A binder for this site on the TraR/DksA family transcriptional regulator from the Pseudomonas syringae group faces a mixed surface. The target's helices expose methionine, leucine and aromatic side chains among arginines, glutamates and glutamines, so the problem is to cover the nonpolar groups while leaving the polar ones either a partner or access to water.

Target sequence: MTKEKLLAMRADDYMNAEQHAFFVELLQNMKVEIHERIEQSRIAIESLDTPADPADAASVEEERHWLVNVIDRDQRMLPQLEMALSRIAEDTFGWCD

The starting design is a helical minibinder of 84 residues: MSVEELLRRLMDAVTPDEFEEALREVAEEIERDPESFGLEDLQAVVVLGEAAQNAFGSPSEESREFLRRIARVVRRKAERRRRR

Predicted starting complex, target first:
Amino acid sequence: MTKEKLLAMRADDYMNAEQHAFFVELLQNMKVEIHERIEQSRIAIESLDTPADPADAASVEEERHWLVNVIDRDQRMLPQLEMALSRIAEDTFGWCD
Amino acid sequence: MSVEELLRRLMDAVTPDEFEEALREVAEEIERDPESFGLEDLQAVVVLGEAAQNAFGSPSEESREFLRRIARVVRRKAERRRRR
């Protein structure tokens, strides 16, 4: 029982609000996960600074560098995702009009 | 493999080498069975891949090629969907 749905999608070459809402929702969820990972990485870095086991100093520094790289990349991804979402909304609006 | 797993592999790559490997794996998985993925899901993969690539700065030619392979699958699926 999907003919009516398929026909509606064909009649609208831009695969309108439903398809774009699903696409935008996936990307918004990615943004939320990235924000959460940044926060979790900051917490993890603070835990590494807690005096616990100095015998593993080299291993701790490797973990710290990894977490810093995660934060750095995630912070750079957020504006890229926001720009992509804005472009999708602008392109969809221009074409669907 | 689900689209959420593909997206997570791209998100988990935090160095350029890890990202190139992730794109390779994602491209191969999509090409193995492109019909198992929705068009909108693959569009999200391309968008995230481009965002991550730009976040790393100057992507390698290999990373660019893997992303082009994914985008080609997306374009072919979009063309099939857009019937008159």

All structures here are modeled, and every effect on binding is a computed estimate that has not been tested by experiment.

At the start, binder helix 3 lies against target Phe23, Leu27, Met77 and Leu81, while helix 1 covers target Met30 and forms salt bridges with Glu33 and Arg37. Each variant is made from the best design so far, called the working design, and is compared with it.

N54F replaces a helix 3 asparagine that rests against target Gln80 and hydrogen bonds to it. The predicted binding outcome, set against the working design, is a loss, and Asn54 stays. The variant cannot be placed reliably on the target, so its contacts are unknown. A phenyl ring cannot reproduce the amide's hydrogen bond, which may account for the loss.

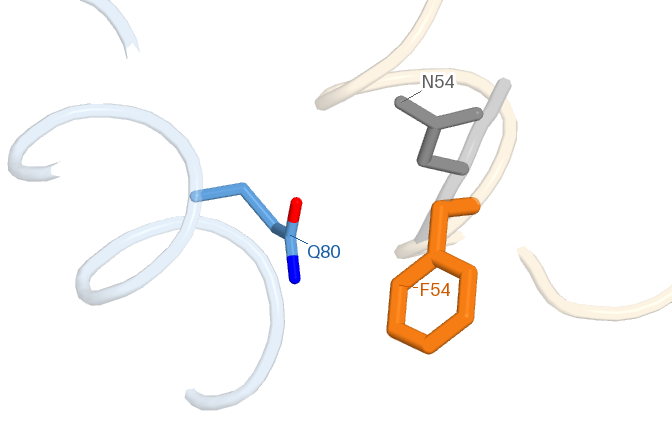
N54F beside target Gln80, with the old side chain in gray, the new one in orange and the target's residues in blue. In every panel, a dashed line is a polar contact in that particular model; the text counts only contacts that most of the models share.

L48F and R81L come together. Binder Leu48, in helix 3, touches target Met77 and Leu81, and binder Arg81, in helix 4, touches target Met15. Predicted affinity is far higher, and this variant becomes the working design. Phe48 keeps the leucine's partners and also reaches target Met30 and Ile34, while Leu81 of the binder makes no lasting contact. Elsewhere, binder Met11, Leu39 and Gln43 pick up target Arg37, Tyr14 and Met15, respectively. The ring plausibly fills a nonpolar space between two target helices, although this variant alone cannot divide the credit between the replacements.

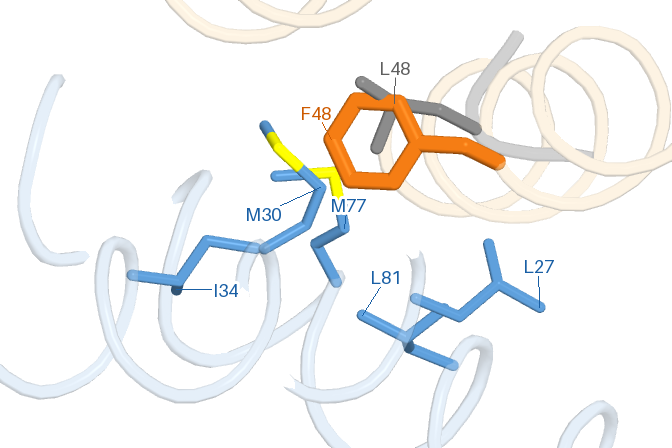
L48F among target Leu27, Met30, Ile34, Met77 and Leu81.

Q43F changes a helix 3 glutamine lying against target Met15 and Phe23. Modeled binding is better than that of the working design, and the replacement is carried forward. Phe43 retains both partners and adds target Met9, Ala11 and Tyr14. The target's N-terminal segment also engages, with its Leu7 meeting binder Val46, its Leu6 meeting binder Leu67, and its Glu4 forming a salt bridge with binder Arg68. A nonpolar side chain probably suits this cluster of methionines and aromatic rings better than an amide does.

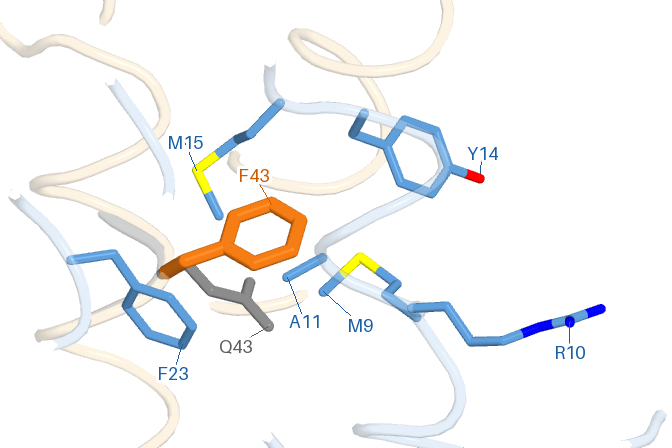
Q43F, with the old binder laid onto the new pose, near target Met9, Ala11, Tyr14, Met15 and Phe23.

F48W is paired with A78L. Binder Phe48 sits among target Met30, Ile34, Met77 and Leu81, and binder Ala78, in helix 4, touches target Tyr14. Relative to the working design, the pair greatly weakens the predicted association and is dropped. No dependable model of the complex emerges. Both replacements add bulk at existing contacts, so crowding is a reasonable guess, but either could be responsible.

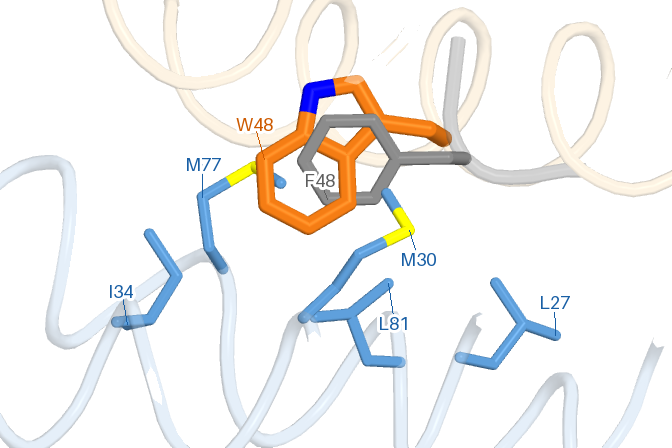
F48W among target Leu27, Met30, Ile34, Met77 and Leu81.

L10M and F19L both lie near target Arg73, which hydrogen bonds to the backbone of binder Leu10 in helix 1 and is only grazed by Phe19 in helix 2. Given these replacements, the binder is expected to bind much as before, and neither is kept. Met10 preserves the hydrogen bond, Leu19 has no persistent partner, and the salt bridge from binder Arg68 to target Glu4 disappears. A bond made through the backbone probably depends little on the side chain.

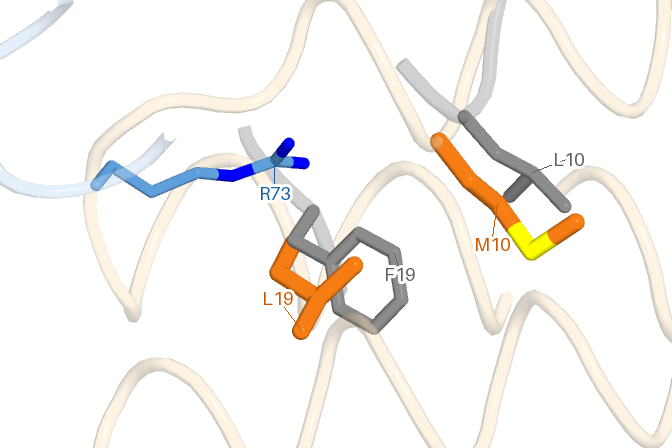
L10M and F19L with target Arg73.

D41E lengthens a helix 3 aspartate that just brushes target Leu26. The prediction flags it as probably neutral for affinity, so Asp41 stays. Glu41 now lies against target Phe22, but a charged side chain at the edge of the interface presumably gains little from touching a ring.

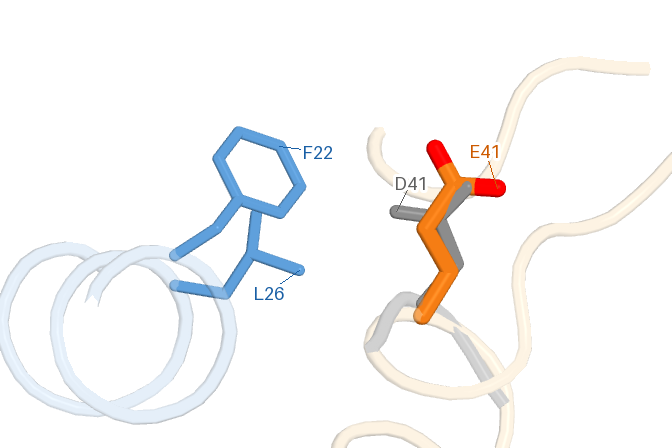
D41E near target Phe22 and Leu26.

F48L restores the starting leucine where binder Phe48 contacts target Met30, Ile34, Met77 and Leu81. The computed outcome for binding is a loss, and Phe48 is retained. Leu48 reaches only Met30 and Met77 on the target. Helix 1 also gives up packing, between binder Val3 and target Leu26 and between binder Met11 and target Glu33 and Arg37. Because this variant isolates position 48, it supports a contribution from the phenylalanine to the earlier paired gain, likely by spanning a space that leucine only partly fills.

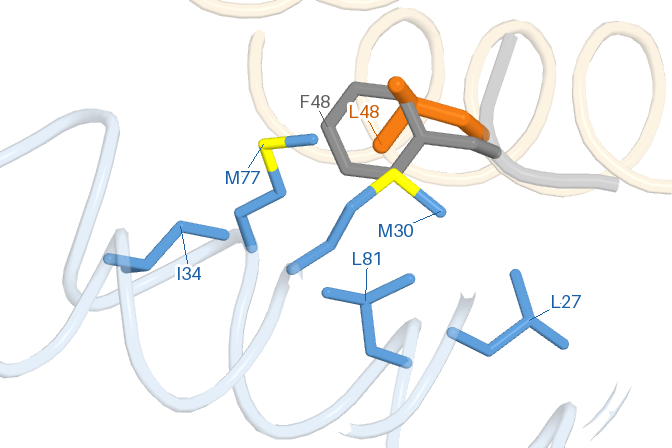
F48L among target Leu27, Met30, Ile34, Met77 and Leu81.

A44W and F56Y both alter helix 3, where Ala44 sits against target Phe23 and Leu26, and Phe56 against target Arg73. Predicted affinity is far lower, and the working design stands. Tyr56 still meets Arg73, but Trp44 contacts target Leu26 and Met30, and the binder shifts. Binder Leu7 and Met11 lose Met30, and Val3 loses Leu26. The indole appears to take surface that helix 1 had occupied, though an effect of F56Y cannot be excluded.

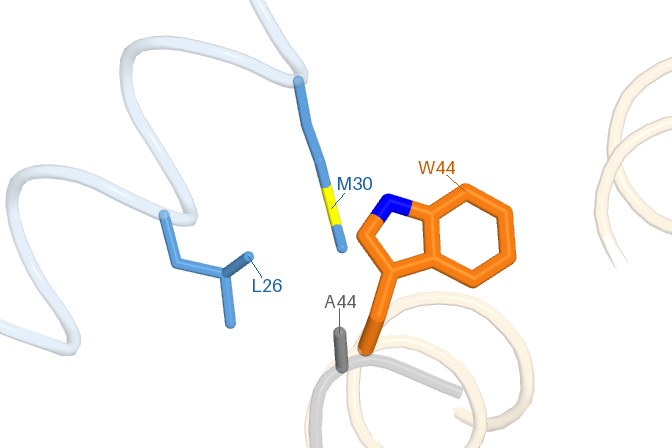
A44W, with the old binder laid onto the new pose, beside target Leu26 and Met30.

L10I changes the branching of the helix 1 leucine whose backbone hydrogen bonds to target Arg73. Modeled binding is about equivalent, and Leu10 stays. Ile10 only skims Arg73, binder Val14 gains contact with that arginine, and binder Arg68 loses its salt bridge to target Glu4. These small rearrangements may offset one another.

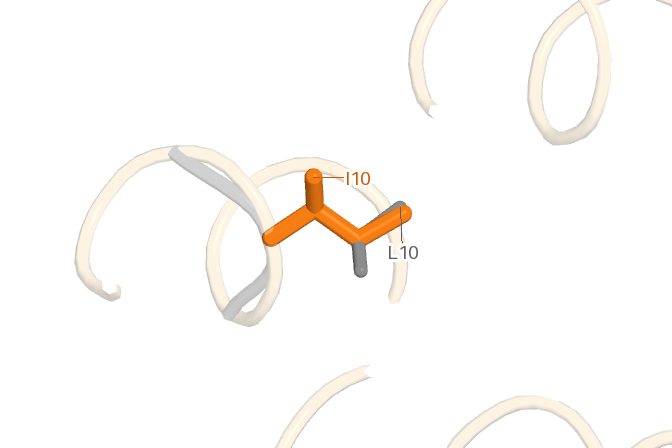
L10I, with no target residue close enough to be drawn.

E40P replaces a helix 3 glutamate that hydrogen bonds to target Gln19 and lies against Gln19, Phe22 and Phe23. It leaves the predicted association essentially unaltered and is not adopted. Pro40 lacks the hydrogen bond but keeps the packing and, along with binder Leu39, gains target Met15. Binder Val3, Val46 and Leu67 lose their contacts with target leucines. Proline is probably tolerated because the position is near the start of the helix, where a backbone NH is not needed for helical hydrogen bonding.

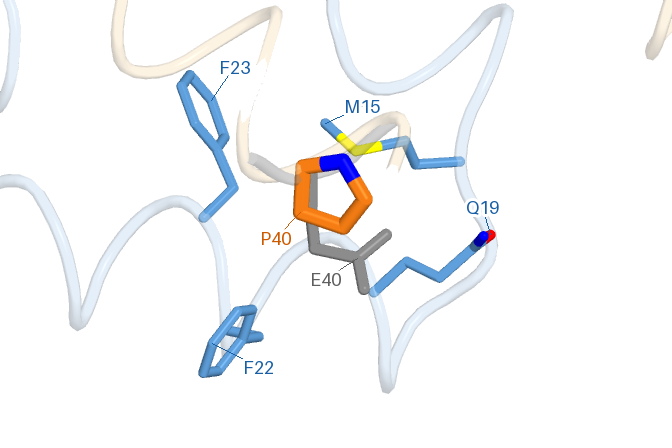
E40P near target Met15, Gln19, Phe22 and Phe23.

D41E is next combined with F43M. Binder Asp41 has only a glancing contact with target Leu26, whereas Phe43 touches target Met9, Ala11, Tyr14, Met15 and Phe23. With both replacements, the binder is expected to bind about as well, and the working design is unchanged. Glu41 again meets target Phe22, and Met43 touches only Met15 and Phe23. Binder Glu40, Val46 and Arg68 lose target Phe23, Leu7 and Glu4, respectively. Methionine has the same partners as the earlier glutamine, so contacts alone do not explain the result. Nonpolar character may matter more here than the reach of a ring.

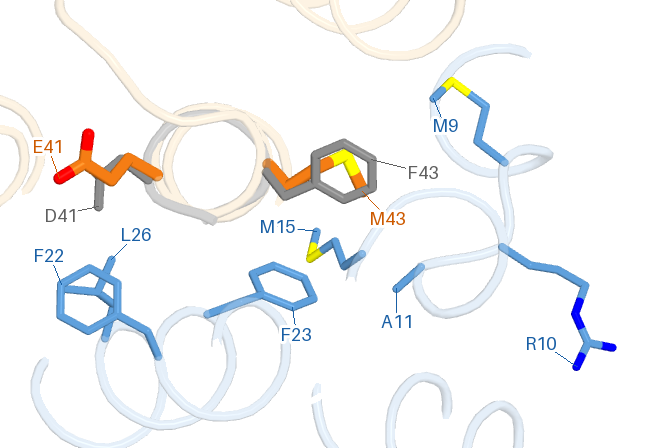
F43M and D41E with target Met9, Ala11, Met15, Phe22, Phe23 and Leu26.

M11A accompanies A44L. Binder Met11, in helix 1, lies across target Met30, Glu33, Ile34 and Arg37, and its backbone hydrogen bonds to Arg37 and Arg73. Binder Ala44 faces target Phe23 and Leu26. The prediction flags a large affinity loss, and the pair is discarded. The models settle on no trustworthy binding arrangement. Alanine may leave a gap where methionine lay, and leucine may crowd position 44, as tryptophan seems to, but the two effects cannot be separated.

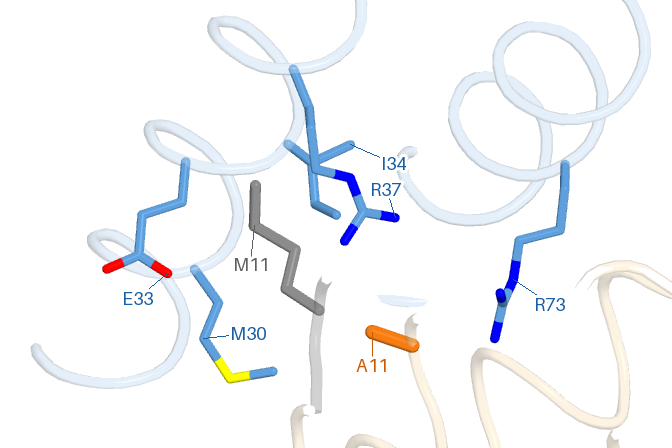
M11A with target Met30, Glu33, Ile34, Arg37 and Arg73.

F48V and A52D sit one turn apart on helix 3. Both original residues touch target Met77, and Phe48 also reaches target Met30, Ile34 and Leu81. The predicted binding outcome is a large loss, so neither is kept. Val48 contacts only Met30, while Asp52 stays against Met77 and forms a salt bridge with target Arg73. Binder Ala51 gains Met77, but binder Met11 loses its packing on target Arg37, and Arg68 its salt bridge. The new ion pair apparently cannot make up for the missing ring, a charge placed against methionine, or both.

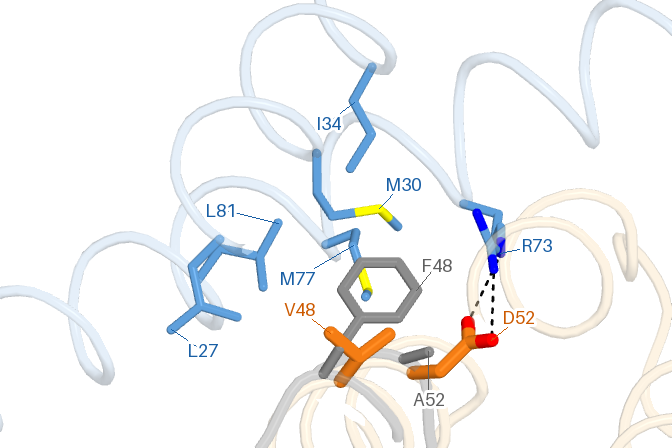
F48V and A52D among target Leu27, Met30, Ile34, Arg73, Met77 and Leu81.

R8Y and R68L each replace an arginine in a salt bridge, from binder helix 1 to target Glu33 and from helix 4 to target Glu4, respectively. Computed affinity is similar to that of the working design, which stays in place. Tyr8 rests on target Met30 and Glu33, and Leu68 finds no stable partner. Binder Val46 loses target Leu7, and binder Arg75 loses its hydrogen bond to the backbone of target Leu6. The salt bridges may be worth little because water competes for exposed charges.

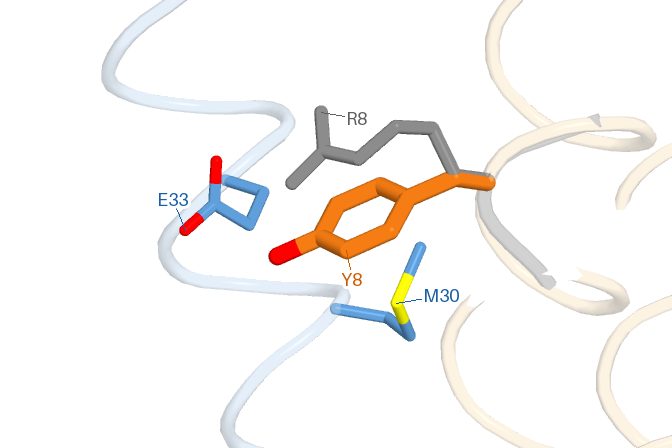
R8Y, from the paired variant, beside target Met30 and Glu33.

R8Y alone replaces only the arginine paired with target Glu33. Modeled binding comes out about equivalent, and Arg8 remains. Tyr8 again covers target Met30 and Glu33, so its packing may stand in for the ion pair. Binder Val46, Leu67 and Arg68 lose their contacts with the target's N-terminal segment, which suggests that these contribute little.

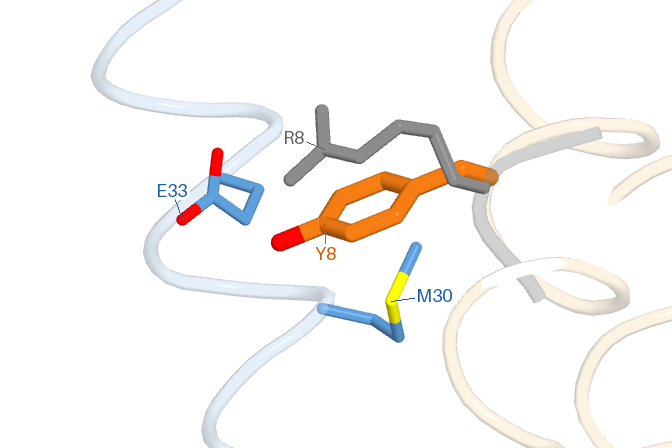
R8Y alone beside target Met30 and Glu33.

A55D puts a carboxylate on helix 3 where alanine touches target Arg76 and Met77. Relative to the working design, it sharply weakens the predicted association, and Ala55 stays. The variant's position on the target is too uncertain to read contacts from. Despite the nearby arginine, aspartate probably has to shed water to fit against Met77, in a space better suited to a methyl group.

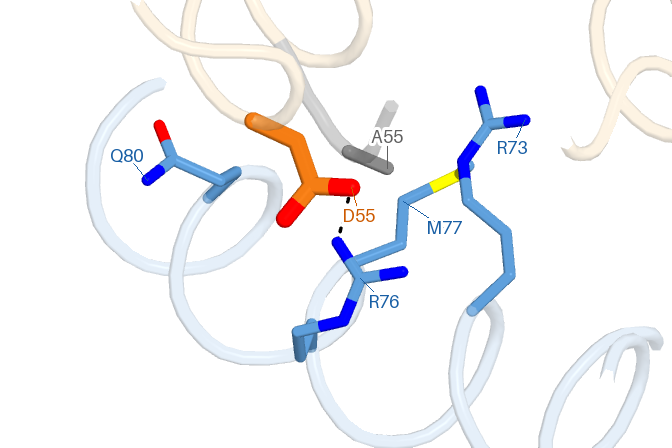
A55D near target Arg73, Arg76, Met77 and Gln80.

A78D and E79Y change neighbors in helix 4, where Ala78 rests on target Tyr14 and Glu79 scarcely reaches it. Given this pair, the binder is expected to bind far worse, and the variant is set aside. Neither new residue holds a contact with the target. Binder Phe43, Val46 and Leu67 lose target Met9, Leu7 and Leu6, respectively, although binder Ala55 gains a backbone hydrogen bond to target Arg76. A charge facing Tyr14 may unsettle this end of the interface, but E79Y could share the blame.

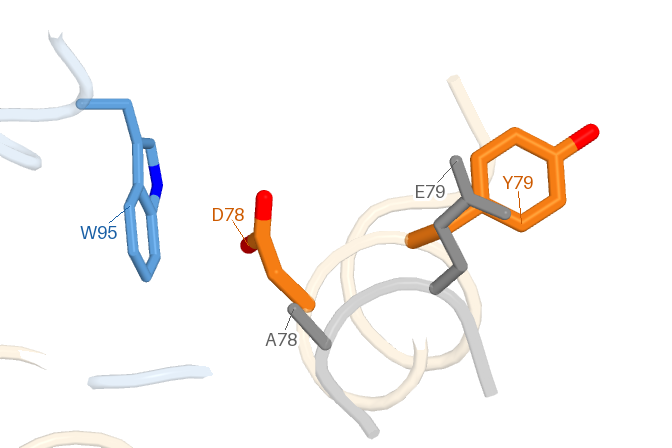
A78D and E79Y, with the old binder laid onto the new pose and target Trp95 drawn.

R75K replaces a helix 4 arginine that hydrogen bonds to the backbone of target Leu6 and leans on target Met9. The prediction points to little or no change in affinity, and Arg75 stays. Lys75 keeps both interactions and adds target Leu7, while binder Arg68 loses its salt bridge to target Glu4. Either long, positively charged side chain seems able to serve here.

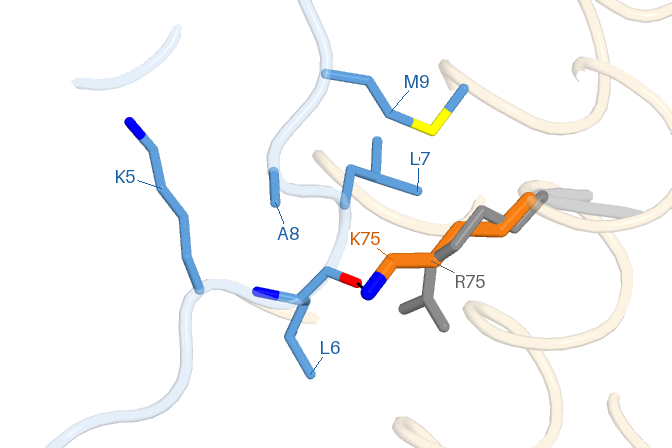
R75K beside target Lys5, Leu6, Leu7, Ala8 and Met9.

The best design overall carries Q43F, L48F and R81L. It is predicted to bind far better than the starting design, with moderate confidence in the modeled interface.

Final sequence: MSVEELLRRLMDAVTPDEFEEALREVAEEIERDPESFGLEDLFAVVVFGEAAQNAFGSPSEESREFLRRIARVVRRKAERLRRR

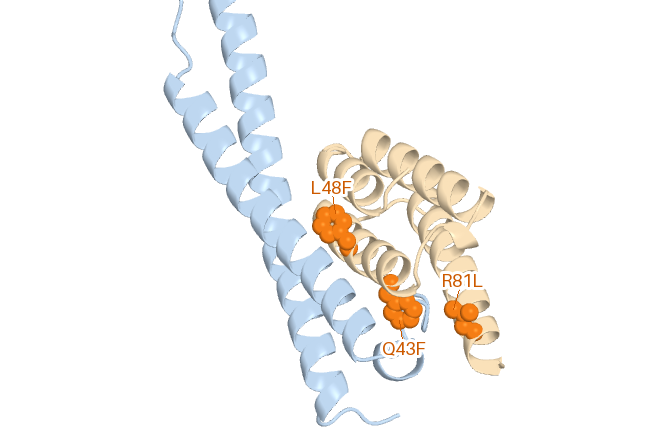
The whole final complex, with the target in pale blue, the binder in pale orange and the side chains that differ from the start as orange spheres.

The predictions favor a binder whose helix 3 fits closely against the target's nonpolar surface. Phenylalanine does best among the residues tried at binder position 48, where it joins target Met30 and Ile34 to Met77 and Leu81. Position 43 favors a nonpolar side chain against target Met15 and Phe23, with phenylalanine and apparently methionine both serving. Binder Asn54 supplies a polar partner for target Gln80, and binder Met11 makes broad contact from helix 1, although its contribution is never isolated. Binder positions 8, 10, 19, 40, 41, 68 and 75 accept the replacements tried without predicted gain.

The predictions also favor keeping the binder's interface alanines small and uncharged. The evidence is direct against aspartate at position 55, and comes only from paired replacements at 44, 52 and 78. The changes to avoid are a smaller residue or possibly tryptophan at 48, phenylalanine in place of Asn54, extra bulk at 44 or 78, and carboxylates pressed against nonpolar target residues, even where a target arginine is within reach.